The target was a DNA-binding response regulator of the AraC family from Bacteroides, possibly just one domain of it.

Target sequence: MSILQDHKGNMWFATWDGINKFNGYSFKTYKARQGNLISLTNNRVDRMYEDRYGYLWVLTYDNRAHRFDPRTETFEQVPATGEASTYNVLTIEVLPNGVVWLLTEATEPSEFARMRTLTGFLPIRIR

Starting binder sequence: MSEEEEEEEEYIRVLPKLIKVAVDRLKRKFEALVDDDDDDDVSVSLNVSFIPIDDNGNTELIKAKLQYSSSPNGESDIQTKPIIKLLQ

Folding the sequences together gives this model.
Amino acid sequence: MSILQDHKGNMWFATWDGINKFNGYSFKTYKARQGNLISLTNNRVDRMYEDRYGYLWVLTYDNRAHRFDPRTETFEQVPATGEASTYNVLTIEVLPNGVVWLLTEATEPSEFARMRTLTGFLPIRIR
Amino acid sequence: MSEEEEEEEEYIRVLPKLIKVAVDRLKRKFEALVDDDDDDDVSVSLNVSFIPIDDNGNTELIKAKLQYSSSPNGESDIQTKPIIKLLQ
């Protein structure tokens, strides 16, 4: 379970039933709705992050990421896909300068087979 | 410190963190394939993308293939160095 306090002082709880906002008086739950393109895709939330613009980035256990806009109360899947999801989002890093990095992995070889990928390599020492 | 130096330093800090997560993921895939047979050569790979998203939603997609393998010639030690290919 993950807990986040946003810049407005609301508490957010990542649960197995979506994200839950506590404003000091009441709770509001935001979760997956079948057939709803602006909702979560999975209710089991792993981690949350707030960016410098006040969006919440939500990583669910189905390895998908959403950006939640607290003003419109809508989710946008990130990265946006024109197909059924063919990748897993492994982690999210939010930078103070407003850039958000995603690390994704391909779930099927066809994603990488469709696109020209790296032809070189960089040796990296692992500690 | 100039703004350009701060941006370069943040890239240097961010990529190693992401690469570590990818390496850890790759190692877990390798461990799931090893069934007490230390002499079998096993190679696993992970095709990853590093995606920076800014305020405009623009991304510079960086793709890499990480590979993790045991020694191919029957050595008892497992040599595990990831090979990262980066999109230019």
């Amino acid at each position: 379970m993950s807990i986040l306090q946003d810049h407005k002082g609301n508490m957010w709880f990542a649960t197995w039933d979506g994200i839950n906002k506590f404003n000091g008086y009441s709770f509001k739950t935001y979760k997956a709705r079948q057939g709803n393109l602006i909702s979560l895709t999975n209710n089991r939330v792993d981690r949350m992050y707030e960016d410098r613009y006040g969006y919440l980035w939500v990583l669910t256990y189905d390895n998908r990421a959403h950006r939640f806009d607290p003003r419109t109360e809508t989710f946008e899947q990130v990265p946006a896909t024109g197909e059924a999801s063919t990748y897993n989002v492994l982690t999210i890093e939010v930078l103070p300068n407003g850039v958000v990095w995603l690390l994704t992995e391909a779930t099927e070889p066809s994603e990488f087979a469709r696109m020209r990928t790296l032809t070189g390599f960089l040796p990296i020492r692992i500690r | 410190m100039s703004e350009e130096e701060e941006e370069e330093e943040e890239y240097i800090r961010v990529l190693p963190k992401l690469i570590k997560v990818a390496v850890d993921r790759l190692k877990r895939k390798f461990e799931a394939l090893v069934d007490d047979d230390d002499d079998d050569d096993v190679s696993v790979s992970l095709n990853v993308s590093f995606i920076p998203i800014d305020d405009n939603g623009n991304t510079e997609l960086i793709k890499a293939k990480l590979q993790y393998s045991s020694s191919p010639n029957g050595e008892s030690d497992i040599q595990t160095k990831p090979i990262i290919k980066l999109l230019q």

All structures and binding effects described here were computed rather than measured.

## Candidate 1: I51Y+L87R

Binder Ile51, in the first strand, shared a backbone hydrogen bond with target Leu102, and the loop residue Leu87 rested against target Thr117. With these substitutions, the predicted hold on the target was much looser.

The model could not place the binder reliably, leaving no contacts to interpret. A bulky tyrosine might have disturbed the pairing of binder and target strands, but the arginine could also have contributed. The starting design remained the template.

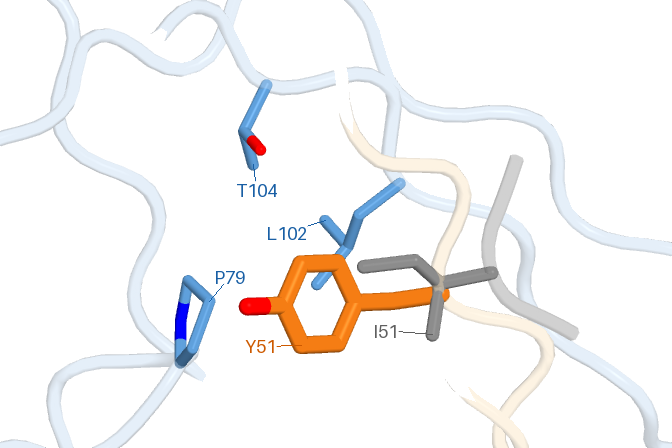
I51Y near target Pro79, Leu102 and Thr104, with the old side chain in gray, the new one in orange and target residues in blue. Throughout, dashed lines are the polar contacts of just the one model drawn; only those that persist from model to model count as bonds in the text.

## Candidate 2: K63R+I83L

Lys63, in the binder's second strand, lay against target Met115, while Ile83 had no consistent partner on the target. Predicted engagement was comparable to the template's.

The binder moved somewhat, Arg63 only grazed target Phe112 and Thr117, and Leu83 stayed uninvolved. Both substitutions preserved their side chain's character, which may explain the lack of effect. Neither was kept.

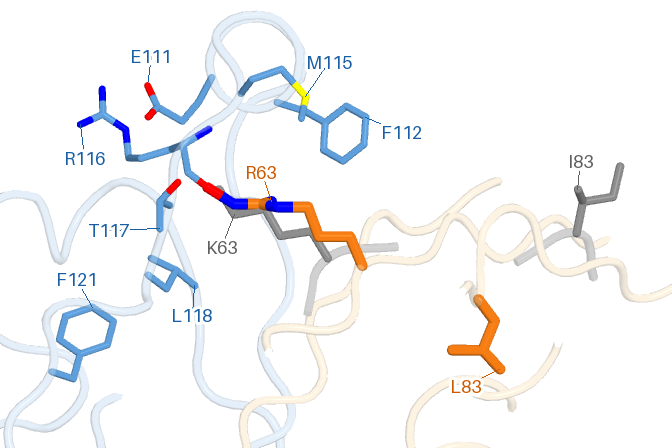
K63R+I83L, with target residues including Phe112, Met115 and Thr117.

## Candidate 3: S49L+T80I

Binder Ser49, in the first strand, made a backbone hydrogen bond with target Thr104. Thr80, in the third strand, had no lasting target contact. Carrying S49L+T80I, the binder was predicted to bind better than the template.

In an adjusted pose, Leu49 kept the backbone bond and nestled against target Tyr87, Phe112 and Met115. Ile80 reached target Ile126, and binder Lys63 gained a hydrogen bond to the backbone of Phe112. Replacing two small polar residues with greasy ones probably buried more nonpolar surface, though their shares could not be separated. This candidate became the template.

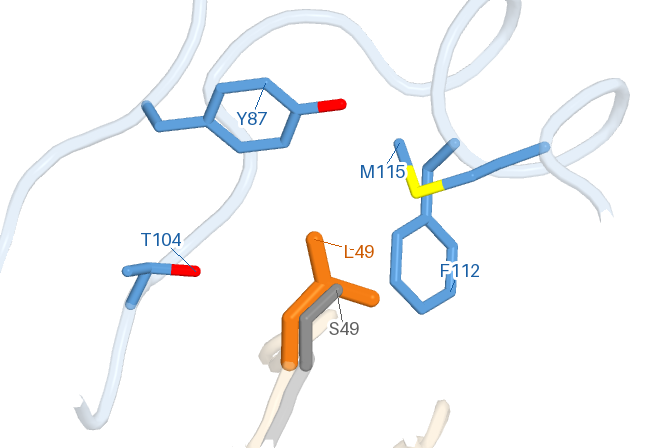
S49L with target Tyr87, Thr104, Phe112 and Met115.

## Candidate 4: L18F+V48T

Leu18, on the binder's helix, touched target Glu93 and Trp101, and Val48, in the first strand, touched target Leu103. Given this pair, the model expected greatly diminished binding.

No dependable complex emerged. Phenylalanine may have crowded the space beside Trp101, or threonine may have put a hydroxyl where Leu103 favored a methyl group. The template was retained.

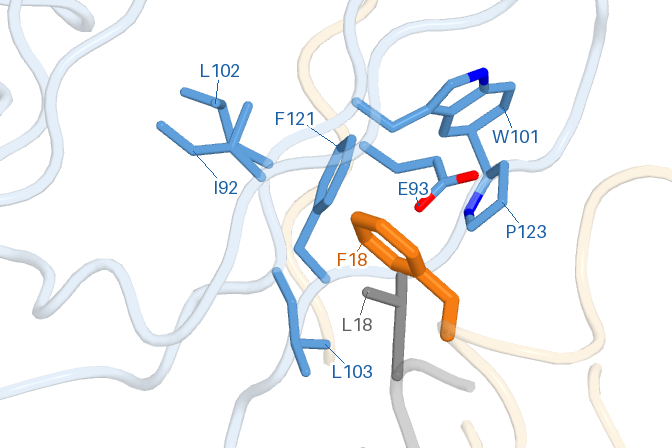
L18F with target residues including Glu93, Trp101 and Leu103.

## Candidate 5: Y11F+I62L

Binder Tyr11, on the helix, and Ile62, in the second strand, both leaned on target Trp101. The change left the predicted hold far looser.

The binder's position became too uncertain to show why. Removing a hydroxyl and moving a branch point are modest changes, so the result hinted that the packing around Trp101, or the fold supporting it, depended on exact shape. Both substitutions were discarded.

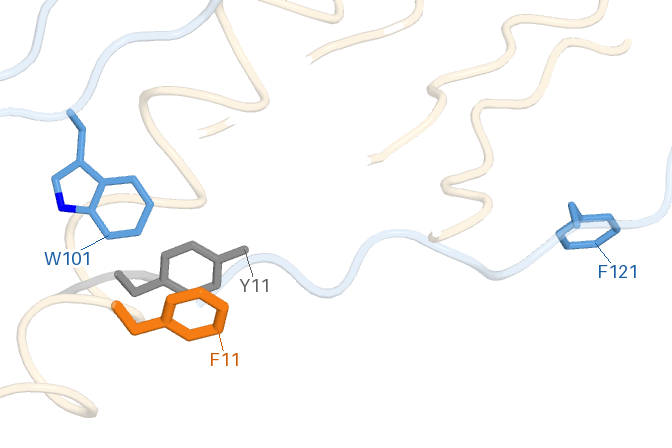
Y11F with target Trp101 and Phe121.

## Candidate 6: L46F+I84S

Binder Leu46, in the first strand, lay against target Glu105, while Ile84, in the fourth, only brushed target Gly120. Predicted engagement fell far below the template's.

Phe46 touched both Leu90 and Glu105 of the target, and Ser84 found no partner. The binder shifted, losing the backbone bond from Asn47 to target Ala106 and the contacts of Lys63 with target Phe112 and Thr117. The larger ring may have pried at the strand pairing, or serine may have removed hydrophobic support. The template stood.

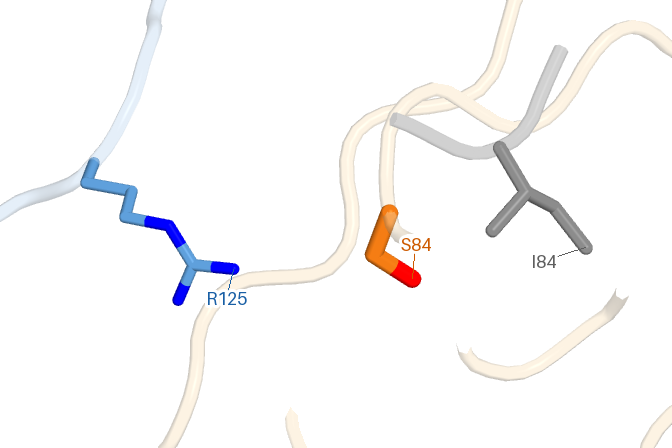
I84S near target Arg125, with the old binder superposed on the new pose.

## Candidate 7: K17E+I19V

On the binder's helix, Lys17 made glancing contact with target Glu93, as did Ile19 with target Ile124. The candidate was predicted to bind about as well as the template.

Glu17 lay against Glu93 despite their like charges, and Val19 fell out of reach. Binder Leu18 gained contact with target Leu103, while Glu10, Tyr11 and Val14 each lost a contact. The original residues had probably contributed little. Neither substitution was carried forward.

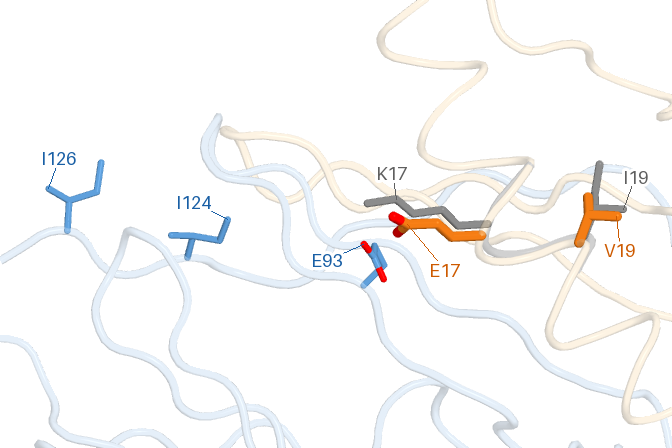
K17E+I19V with target Glu93, Ile124 and Ile126.

## Candidate 8: A22P+F50I

Binder Ala22, on the helix, just reached target Leu103, while Phe50, in the first strand, spanned Trp101 and Leu103. With these substitutions, the model expected much weaker binding.

The binder adopted a different pose, with Pro22 against target Leu95 and Ile50 touching only Trp101. Proline cannot donate the backbone hydrogen bond a helix needs, and isoleucine covers less area than an aromatic ring, so either could have been responsible. The template was unchanged.

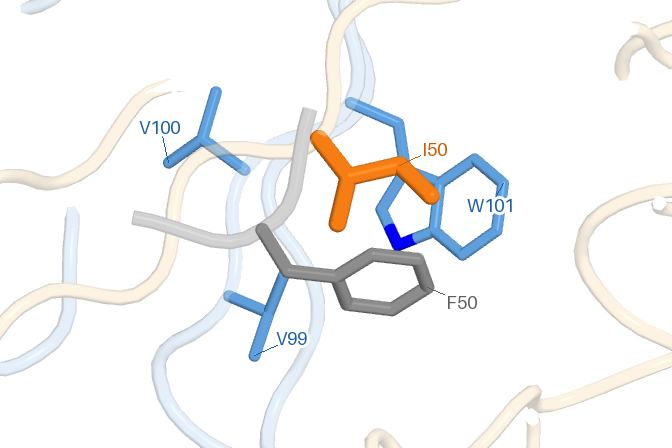
F50I with target Val99, Val100 and Trp101, the old binder being superposed on the new pose.

## Candidate 9: E8H+I53S

Glu8, on the binder's helix, had no regular target contact. Ile53, in the first strand, sat against target Trp57 and Leu102 and shared a backbone bond with Val100. After this change, the predicted hold was far looser.

The model found no trustworthy arrangement. Since Glu8 lay outside the interface, the likelier cause was serine's inability to fill the hydrophobic site that Ile53 had occupied. The candidate was set aside.

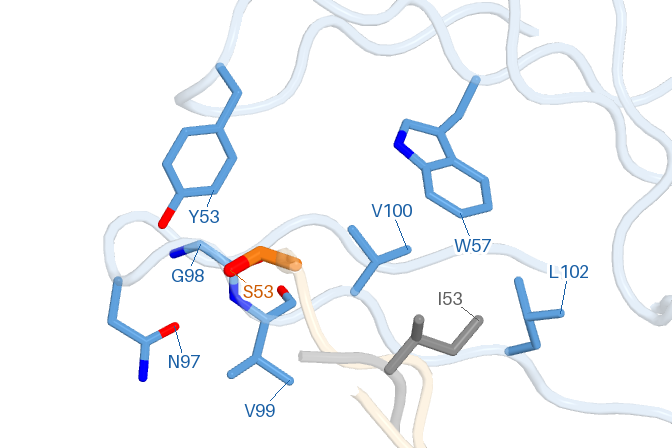
I53S with target residues including Trp57, Val100 and Leu102, the variant being superposed on the template's pose.

## Candidate 10: I19V+L87P

Binder Ile19 skimmed target Ile124, and Leu87 in this template rested on target Leu118. Predicted engagement was similar to the template's.

Neither new residue held a target contact. Binder Lys17 gained a salt bridge with target Glu93, while Glu10 lost touch with target Leu95. Both substituted positions seemed peripheral in this pose, and the template was kept.

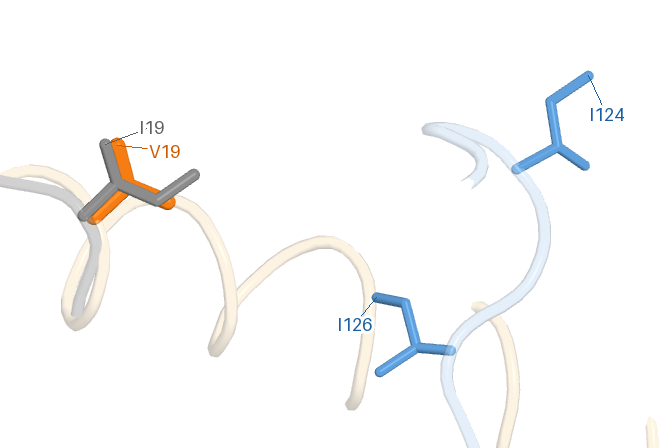
I19V with target Ile124 and Ile126.

## Candidate 11: K17R+K63F

Binder Lys17 lightly touched target Glu93. Lys63 hydrogen-bonded to the backbone of target Phe112 and Met115 and lay against Phe112 and Thr117. Carrying K17R+K63F, the binder was predicted to bind far better than the template.

Arg17 formed a salt bridge with Glu93, and Phe63 settled against Glu108 and Pro109 in a target loop. As the pose adjusted, binder Lys65 formed a salt bridge with Glu108, Leu49 reached target Ala106 and Ile84 reached Met115, although a few contacts were lost elsewhere. Arginine's broad charged tip suits a carboxylate, and aromatic rings sit well against proline, so both substitutions may have helped. This candidate became the template.

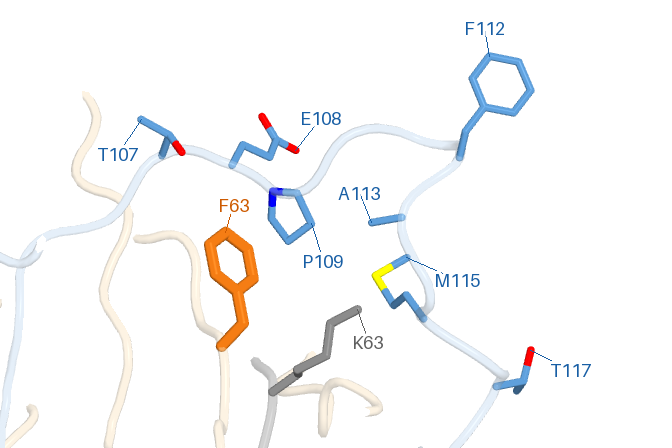
K63F with target residues including Glu108, Pro109 and Phe112.

## Candidate 12: N47V+L87W

Binder Asn47, in the first strand, shared a backbone bond with target Ala106 and touched Glu108. Leu87 now had a backbone bond to target Arg114 and lay along Arg114, Met115 and Arg116. Given these substitutions, the model expected sharply diminished binding.

Val47 kept its backbone bond but touched target Phe112 instead, and Trp87 disengaged. The binder shifted, with Phe63 leaving Glu108 and Pro109 and Leu49 leaving Ala106. A weaker grip on this target loop probably explained the decline. The template stayed.

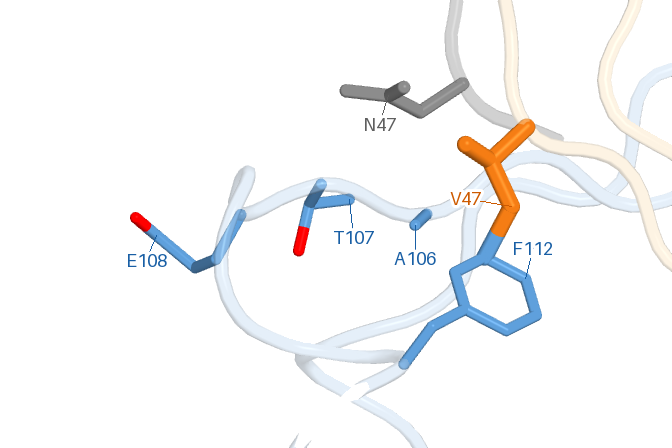
N47V with target Ala106, Thr107, Glu108 and Phe112.

## Candidate 13: R17S+L87E

Binder Arg17 supplied the salt bridge to target Glu93, and Leu87 held the stretch from target Arg114 to Arg116. The change made the predicted hold looser.

Ser17 still hydrogen-bonded to Glu93, but Glu87 only grazed Met115 and formed no salt bridge with the neighboring arginines. The binder moved, and its Glu10 lost hydrogen bonds to target Asn97 and Trp101. Giving up either the charge pair or leucine's nonpolar contacts could have accounted for the drop. Neither substitution was adopted.

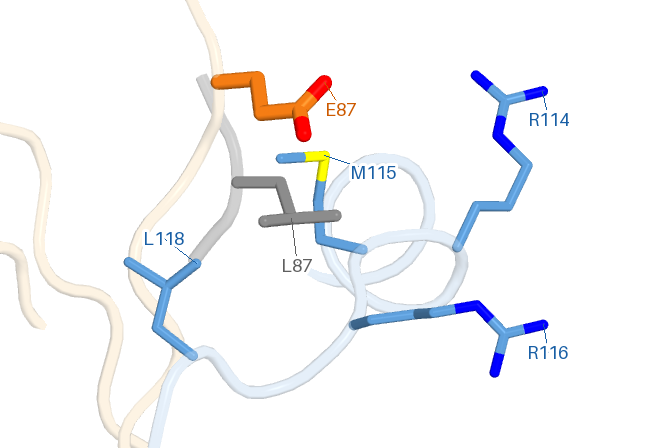
L87E with target Arg114, Met115, Arg116 and Leu118.

## Candidate 14: F50L+L87P

Binder Phe50 covered target Trp101 and Leu103, while Leu87 lay along target Arg114 to Arg116. Predicted engagement was greatly reduced relative to the template.

Leu50 kept both partners, but Pro87 detached, and in the shifted pose Phe63 left target Glu108 and Pro109. L87P had been tolerated in candidate 10, before Leu87 acquired its backbone bond and wider contacts. It may have become costly in this template, or leucine may have been a poor stand-in for the ring at position 50. The template was retained.

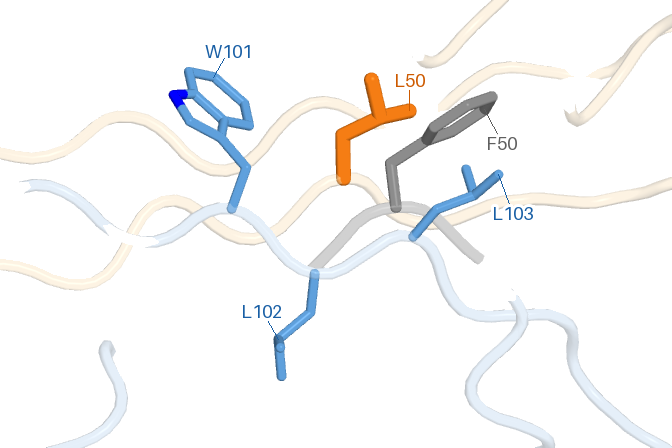
F50L with target Trp101, Leu102 and Leu103.

## Candidate 15: L49T+I53V

Binder Leu49 touched target Tyr87 and Ala106, and Ile53 touched target Trp57 and Leu102. Each also made a backbone bond. With both replaced, the binder was predicted to bind far worse than the template.

The backbone bonds survived, but Thr49 lost its side-chain contacts and Val53 traded Leu102 for target Val78. The pose shifted, separating binder Asp55 from target Tyr53 and Phe63 from its loop. Strand pairing alone seemed insufficient without large enough hydrophobic side chains. The candidate was dropped.

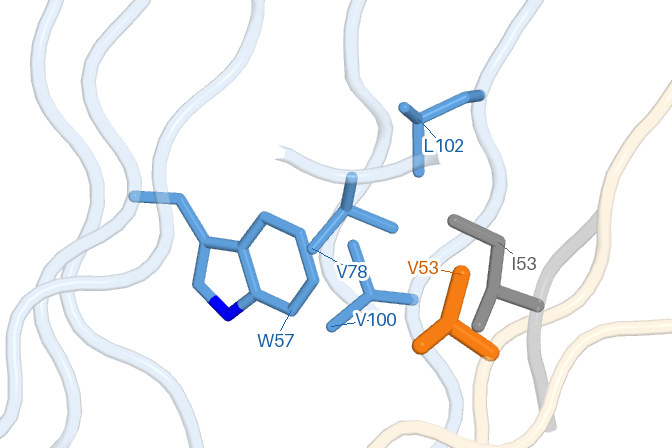
I53V with target Trp57, Val78, Val100 and Leu102.

## Candidate 16: I51E+L87S

Binder Ile51 paired through its backbone with target Leu102, and Leu87 lay along target Arg114 to Arg116. The model expected this pair to weaken binding severely.

No reliable pose was obtained. Glutamate is charged and favors strands less than isoleucine does, and serine offers little nonpolar surface. As in candidate 1, positions 51 and 87 changed together, so the cause remained unresolved. The template stood.

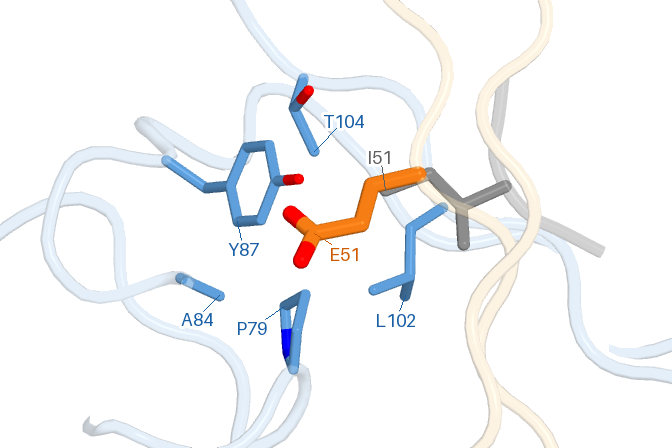
I51E with target residues including Pro79, Tyr87 and Leu102, the variant being superposed on the template's pose.

## Candidate 17: E8R+I84L

Binder Glu8 had no stable partner on the target, and Ile84 touched target Met115. After this change, the predicted hold was neither tighter nor looser.

Arg8 brushed target Thr119, and Leu84 reached target Phe112, Met115 and Thr117. Meanwhile, binder Leu87 lost side-chain contact with Arg114 and Met115, and Leu86 exchanged Pro109 for Arg114. Gains and losses apparently balanced, and the template was kept.

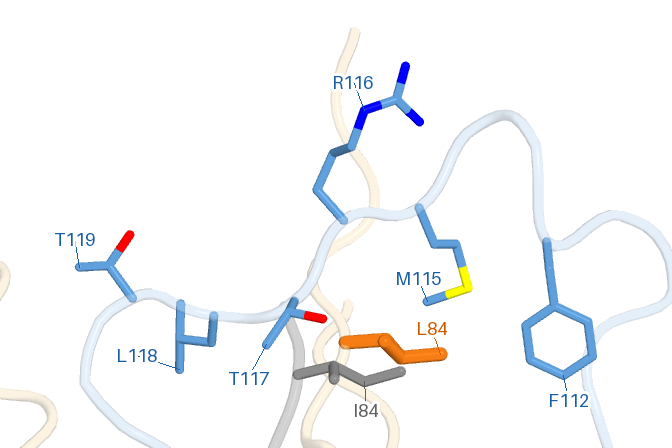
I84L with target residues including Phe112, Met115 and Thr117.

## The final design

The best design overall was candidate 11, carrying K17R+S49L+K63F+T80I. It was predicted to bind far better than the starting design, with a confidently modelled interface.

Final binder sequence: MSEEEEEEEEYIRVLPRLIKVAVDRLKRKFEALVDDDDDDDVSVSLNVLFIPIDDNGNTELIFAKLQYSSSPNGESDIQIKPIIKLLQ

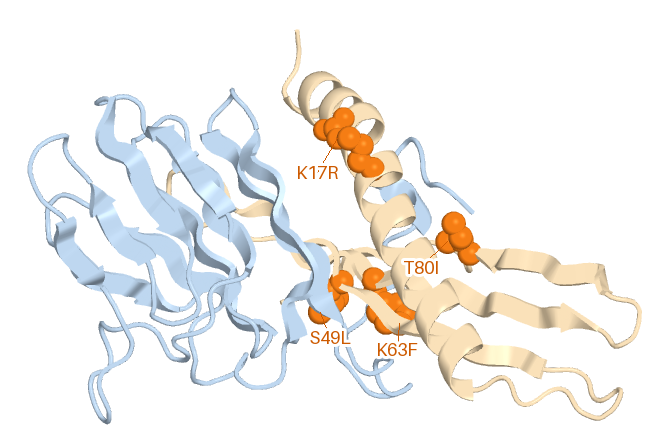
The final complex, with the target in pale blue, the binder in pale orange and the side chains that differ from the start as orange spheres.

## What the predictions favored

Because substitutions came in pairs, these preferences were inferences. The predictions favored a binder strand whose residues 47, 49, 51 and 53 bonded to the backbone of target Ala106, Thr104, Leu102 and Val100. Asparagine at 47, leucine at 49 and isoleucines at 51 and 53 served best. Binder Tyr11, Val14, Leu15, Leu18, Val21, Val48, Phe50 and Ile62 formed a hydrophobic cover over target Trp101 and Leu103, and even conservative substitutions there accompanied large predicted losses.

Around this core, the predictions favored positive charges facing the target's glutamates: Arg17 with Glu93, Arg25 with Glu105 and Lys65 with Glu108. They also favored an aromatic ring at binder position 63 against target Pro109, isoleucine or leucine at 84 against Met115, and leucine at 87 along Arg114 to Arg116. Ile80 had no clear contact in the final complex, and positions 8, 19 and 83 appeared tolerant.

The changes to avoid were smaller or more polar side chains on the pairing strand, reshaping of the cover over Trp101, proline within the helix, and anything that pulled Phe63 or Leu87 away from their target loop.